# Minibinder substitutions against a Rhizobium IPT/TIG domain-containing protein

Target, an IPT/TIG domain-containing protein from Rhizobium: MSKDKAEAEVKIDSLDPDPVEAPLFANKNFKIVGHGFSNKDLEVFISTDKKGSNKISEIKMSIDGHTTTTDDFLMVIAKPELGAPMKTVLWVAVELNGKFQDAKEGFKVV

Starting minibinder: SADAVVRRLEEEADDPDQRRFVRRNRDRLRRFVEKHLAAGESEESLFLYLKRNIREGVRQEREAAQ

Predicted starting complex, target first:
Amino acid sequence: MSKDKAEAEVKIDSLDPDPVEAPLFANKNFKIVGHGFSNKDLEVFISTDKKGSNKISEIKMSIDGHTTTTDDFLMVIAKPELGAPMKTVLWVAVELNGKFQDAKEGFKVV
Amino acid sequence: SADAVVRRLEEEADDPDQRRFVRRNRDRLRRFVEKHLAAGESEESLFLYLKRNIREGVRQEREAAQ
Repeated sequence: MSKDKAEAEVKIDSLDPDPVEAPLFANKNFKIVGHGFSNKDLEVFISTDKKGSNKISEIKMSIDGHTTTTDDFLMVIAKPELGAPMKTVLWVAVELNGKFQDAKEGFKVV
Repeated sequence: SADAVVRRLEEEADDPDQRRFVRRNRDRLRRFVEKHLAAGESEESLFLYLKRNIREGVRQEREAAQ
């Protein structure tokens, strides 16, 4: 909201690993590196685009172990289910209070 | 055929939990296999892929329920 004119409060610099290769039906843990991850009310999801406009509900995402007390990285878990886009590169996206912040290309269901 | 792959997944399941997973998801698995066969993937590769992923997914679910 207040950052619309300059930059978002949450920024994704890189994914570890890059790309993230996630299996169907099972958990994949990975790290998101950047800034702003100590904010509360973060949502992490997989999107088809760089604007976070199309959340892929068939890829379940959660923040691992309440790592949100660390501002410069976030540990997350992805679990792709049937219907998830396969073998195409997708975007890891973050919202703060429902407002899109940033996205990074580099997620694939394998 | 996609039905053949799904039937094989059920018949060759390692345990009752995997068999239930396949039965619970039969129609969705069939549609998944149909789509990937149409894209040129082989029945054998799809079977092996799905069996491996079902095995791991069921294993994780079982451990989480302890």

All structures and binding changes described here were computed, and none was checked by measurement.

## Contacts with the target's F25, N27 and L82

The first variant, F21L+L29F, altered helix 2 of the binder, where F21 had rested against the target's F25 and L29 against its L82. The predicted verdict was greatly reduced binding. No reliable bound arrangement emerged. Shrinking one hydrophobic side chain while enlarging another may have spoiled the fit, though either could have been responsible.

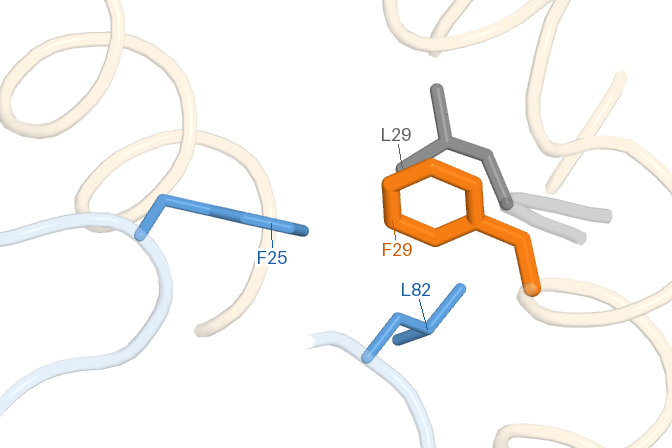
Binder substitution L29F beside target F25 and L82, with the old side chain gray, the new one orange and target residues blue. Dashes in these pictures mark polar contacts in a single prediction; the text goes by what most predictions agree on, which may be fewer bonds.

N53L+Q60Y replaced two amides on helix 3. N53 had touched the target's L24 and F25 and hydrogen-bonded to the L24 backbone, while Q60 had touched A26 and hydrogen-bonded to N27. For this variant, the computed strength of binding shrank sharply. Its placement was uncertain, plausibly because leucine cannot make side-chain hydrogen bonds and tyrosine has a very different reach from glutamine.

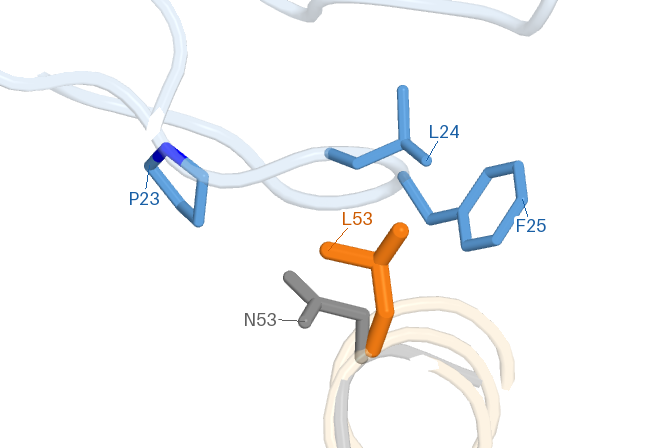
N53L, overlaid on the earlier design's pose, with target P23, L24 and F25.

R28F+Q60M changed the same glutamine along with R28, which had lain against the target's L82. Put simply, the pair was predicted to make the binder stick far less tightly. The model could not settle on a complex. Losing the Q60 amide was a possible cause shared with the previous variant, but it was never tested alone.

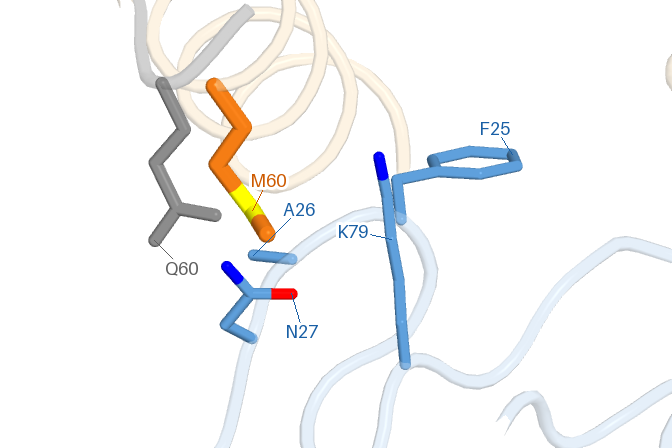
Q60M, overlaid on the earlier design's pose, with target F25, A26, N27 and K79.

## The target's L82–K87 loop

F32H+Y49M replaced two aromatics. F32, on helix 2, had contacted target L24, L82 and M86; Y49, on helix 3, had contacted L24, M86 and V110, with a hydrogen bond to the V110 backbone. With both substitutions, affinity was expected to rise, and this variant became the incumbent.

H32 sat against target L82, G83 and M86 and hydrogen-bonded to the G83 backbone, while M49 lay along M86 and K87. Binder K35 and H36 gained backbone hydrogen bonds to G83 and A84, although the N53 bond to L24 and a salt bridge from binder E61 to target K79 disappeared. Smaller side chains may have let helix 2 reach the loop's backbone, but the credit could not be divided.

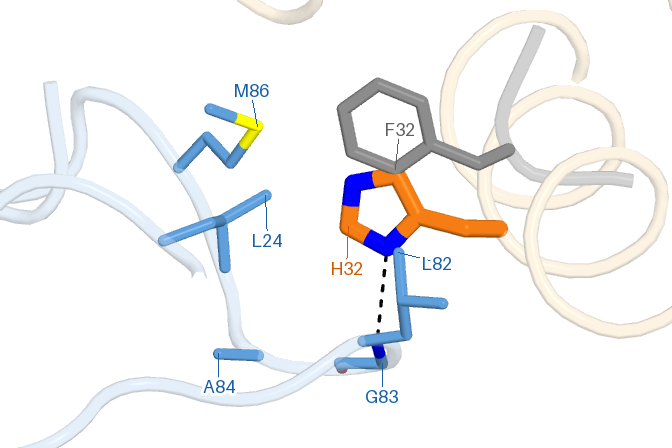
F32H with target L24, L82, G83, A84 and M86.

The next change was F21I+E41W, involving the binder's contact with target F25 and its loop glutamate, which had formed a salt bridge with target K87. The modelled effect was a looser hold. I21 still touched F25 and W41 leaned on M86 and K87, while binder H36 switched its hydrogen bond from A84 to M86. Hydrophobic contact perhaps failed to repay the lost charge pairing, though the missing ring at 21 may also have mattered.

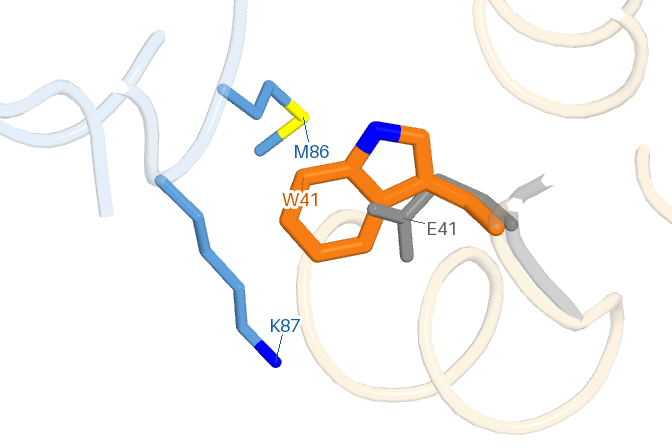
E41W with target M86 and K87.

H36Q altered a helix 2 residue that had touched target M86 and hydrogen-bonded to the A84 backbone. The computed verdict was greatly improved binding, and Q36 was carried forward. It kept the M86 contact but showed no hydrogen bond in this model. A flexible amide may have suited the loop better than a rigid ring, but the contacts did not explain so large a gain.

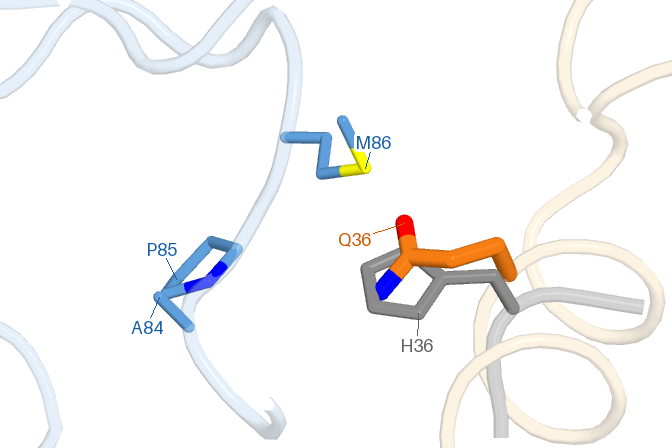
H36Q with target A84, P85 and M86.

## Packing around the target's F25 and L82

G57I added a side chain on helix 3 where glycine had only grazed target F25 and A26. For this variant, the predicted strength of binding dropped steeply. No dependable pose was found, suggesting that the helix passed too close to the target to accommodate a branched side chain.

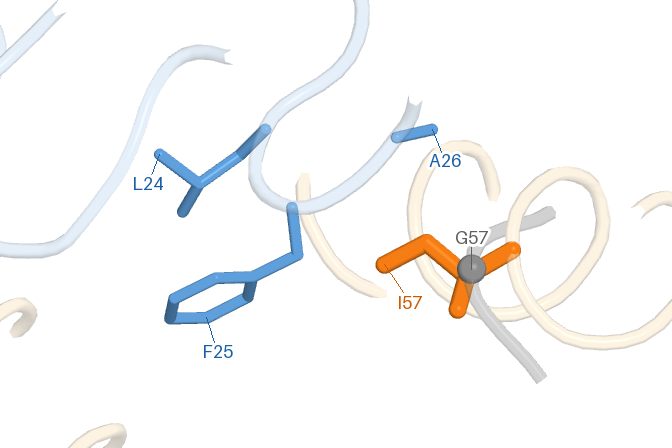
G57I with target L24, F25 and A26.

R28P+S42T combined a helix 2 position touching target L82 with a binder loop position that had no lasting target contact. In short, the pair made the binder stick more tightly in the prediction, and both substitutions joined the incumbent. P28 still met L82, and T42 stayed clear of the target. Proline's compact, nonpolar ring may have suited the leucine, but the contacts were unchanged and neither substitution was isolated.

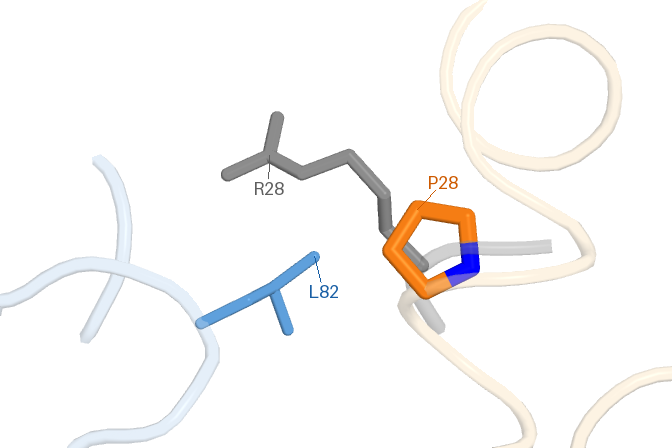
R28P with target L82.

F21M+I54Q changed two residues that had both pressed against target F25, one from helix 2 and one from helix 3. With this pair, the binder's affinity was expected to fall a long way. The complex could not be modelled with confidence. Trading a ring for a flexible chain and a hydrocarbon for an amide probably weakened the hydrophobic cover over F25.

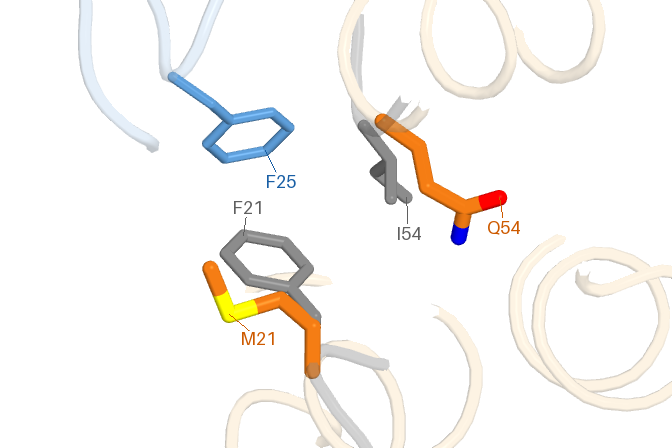
F21M+I54Q, overlaid on the earlier design's pose, with target F25.

In L29M+L50F, the replaced binder leucines had touched target L82 and, only lightly, L24 and F25, respectively. The predicted hold on the target was much looser. M29 kept the L82 contact and F50 reached L24, F25 and M86. Binder H32 gained a hydrogen bond to A84, but N53 lost its bond to the L24 backbone, which the incumbent had regained. The added bulk may have shifted the interface, and the extra contacts brought no net benefit.

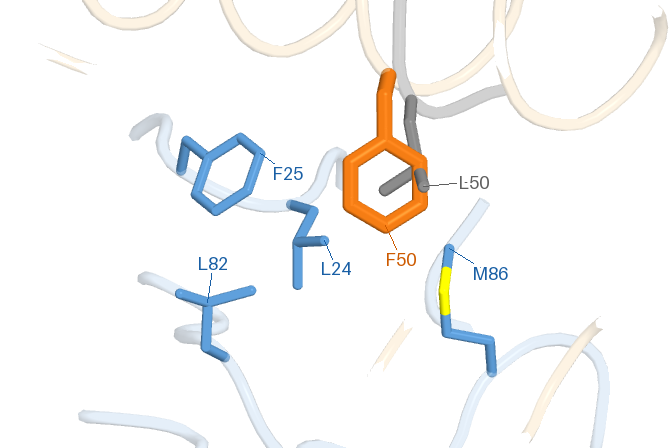
L50F with target L24, F25, L82 and M86.

## Along the target's P23–A26 loop

L50S+E56Y altered the same lightly engaged leucine and, farther along helix 3, a glutamate that had rested on target A26. The modelled verdict was severely reduced binding. No trustworthy pose resulted. Serine may have removed hydrophobic support within the binder, or tyrosine may have been too bulky.

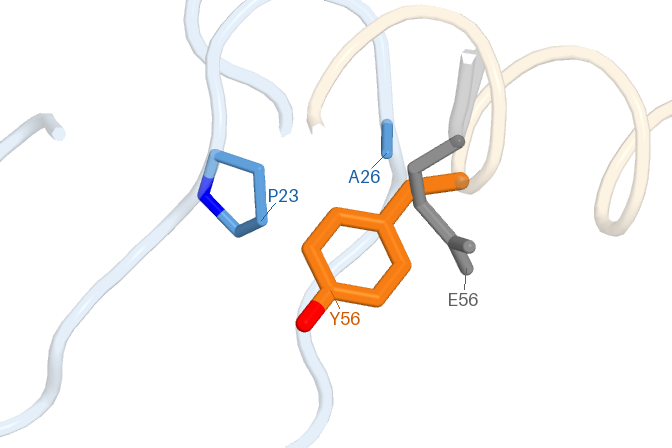
E56Y with target P23 and A26.

E56I then changed that A26 contact alone. For this variant, the computed strength of binding persisted at about the same level, and the incumbent kept E56. I56 touched target P23 instead, apparently trading one contact for another of similar value. The negative charge therefore seemed dispensable.

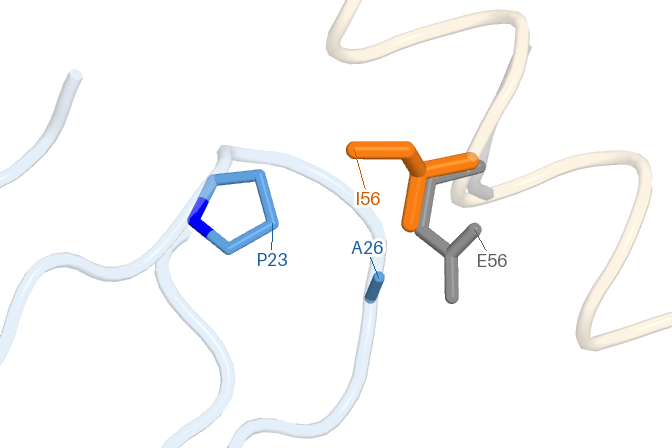
E56I with target P23 and A26.

L50N+R52K replaced the leucine that skimmed target L24 and F25 and a helix 3 arginine that had hydrogen-bonded to the target's V110 backbone. Simply put, the binder was predicted to stick much less tightly. N50 remained marginal, and K52 made no consistent contact. Binder H32 also lost G83 and M49 lost M86, despite new contacts from L29 to F25 and E61 to K79. Lysine may have lacked arginine's reach and bonding geometry, or a polar residue at 50 may have disturbed the helix packing.

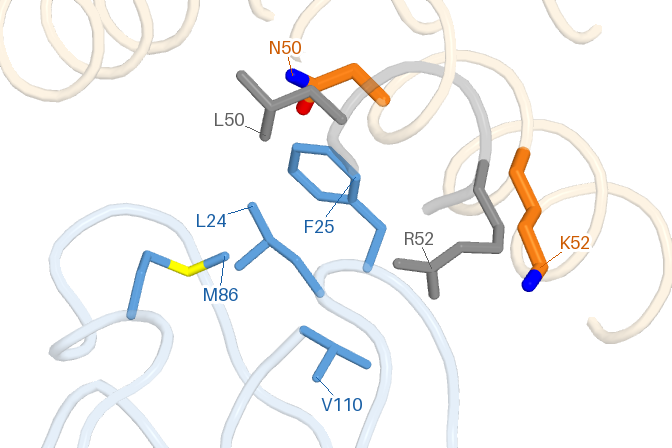
L50N+R52K with target L24, F25, M86 and V110.

F21P changed only the helix 2 ring that had lain against target F25. With proline there, affinity was expected to fall sharply. P21 did not engage the target. Binder L29 and L50 closed in on F25, while H32 lost G83 and M49 lost M86. Proline may have distorted the helix, but all four variants lacking F21 were predicted to bind worse, consistent with a need for the ring itself.

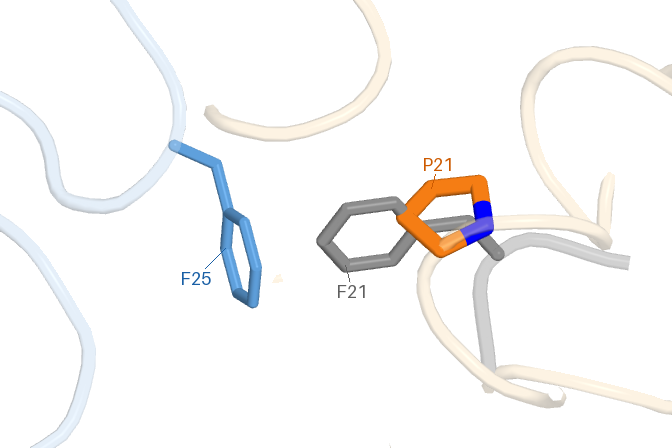
F21P with target F25.

## Between the two target loops and V110

H32F+M49F put phenylalanine at two binder positions. H32 had touched target L24, L82, G83 and M86 and hydrogen-bonded to the G83 backbone; M49 had touched M86, K87 and V110. The computed effect was a far looser hold, with no well-defined complex. F32 could not supply the hydrogen bond, and F49 may have crowded the loop. The starting design had docked with aromatics at both positions, so their fit probably depended on the surrounding residues.

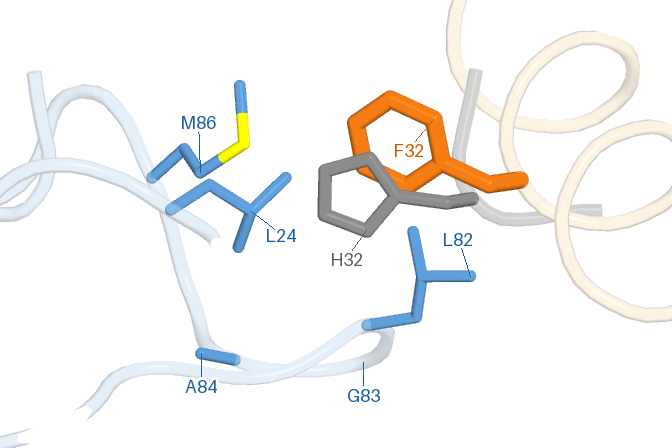
H32F with target L24, L82, G83, A84 and M86.

N53Y replaced the helix 3 asparagine that, in the incumbent, had touched target P23, L24 and F25 and hydrogen-bonded to the backbones of L24 and V110. The predicted verdict was drastically reduced binding, and the binder could not be placed reliably. Like leucine earlier, tyrosine presumably could not reproduce the short amide's hydrogen bonds.

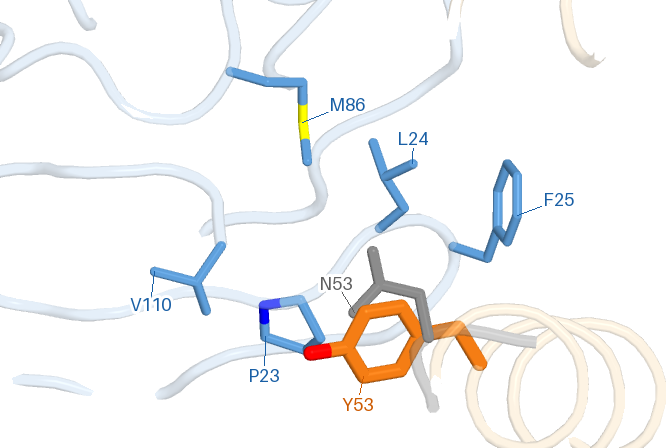
N53Y with target P23, L24, F25, M86 and V110.

K35R+I54H changed the helix 2 lysine bonded to the target's G83 backbone and the helix 3 isoleucine lying against its F25. For this variant, the modelled strength of binding shrank greatly, and no credible pose appeared. As with I54Q, a polar neighbor may have suited F25 poorly, though the bulkier arginine could also have contributed.

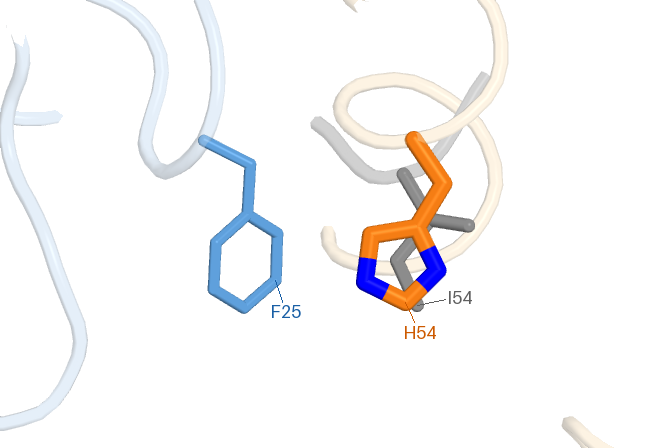
K35R+I54H with target F25.

## The interface as a whole

The best design carried R28P+F32H+H36Q+S42T+Y49M and was predicted to bind far better than the start. Its interface was modelled with confidence and included a hydrogen bond from Q36 to the target's M86 backbone.

Final minibinder: SADAVVRRLEEEADDPDQRRFVRRNRDPLRRHVEKQLAAGETEESLFLMLKRNIREGVRQEREAAQ

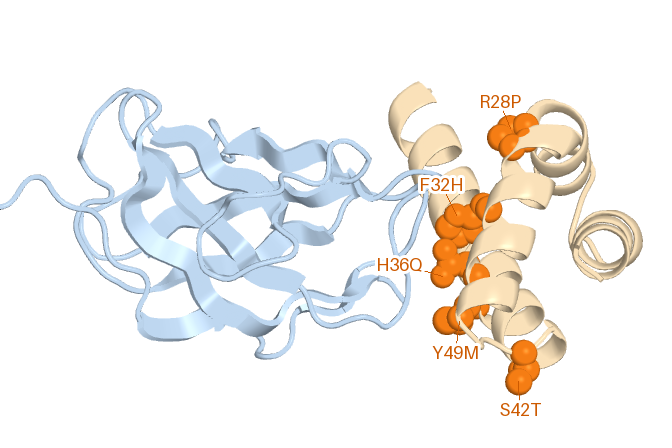
The whole final complex, with the target pale blue, the binder pale orange and side chains that differ from the start as orange spheres.

The predictions favored hydrophobic cover for the target's exposed nonpolar residues: binder F21 and I54 on F25, P28 and L29 on L82, and M49 along M86, K87 and V110. Around these, they favored polar side chains able to reach the target's backbone: H32 and K35 for G83, Q36 for M86, R52 for V110, N53 for L24 and V110, and Q60 for N27. Acidic E41 complemented target K87. Many of these preferences rested on paired substitutions and were correspondingly tentative.

The clearest things to avoid, as predicted from single substitutions, were proline at binder position 21, tyrosine at 53 and isoleucine in place of G57. Variants with a polar residue at 50 or 54, or a larger one at 29 or 50, were also disfavored, whereas position 56 accepted either glutamate or isoleucine.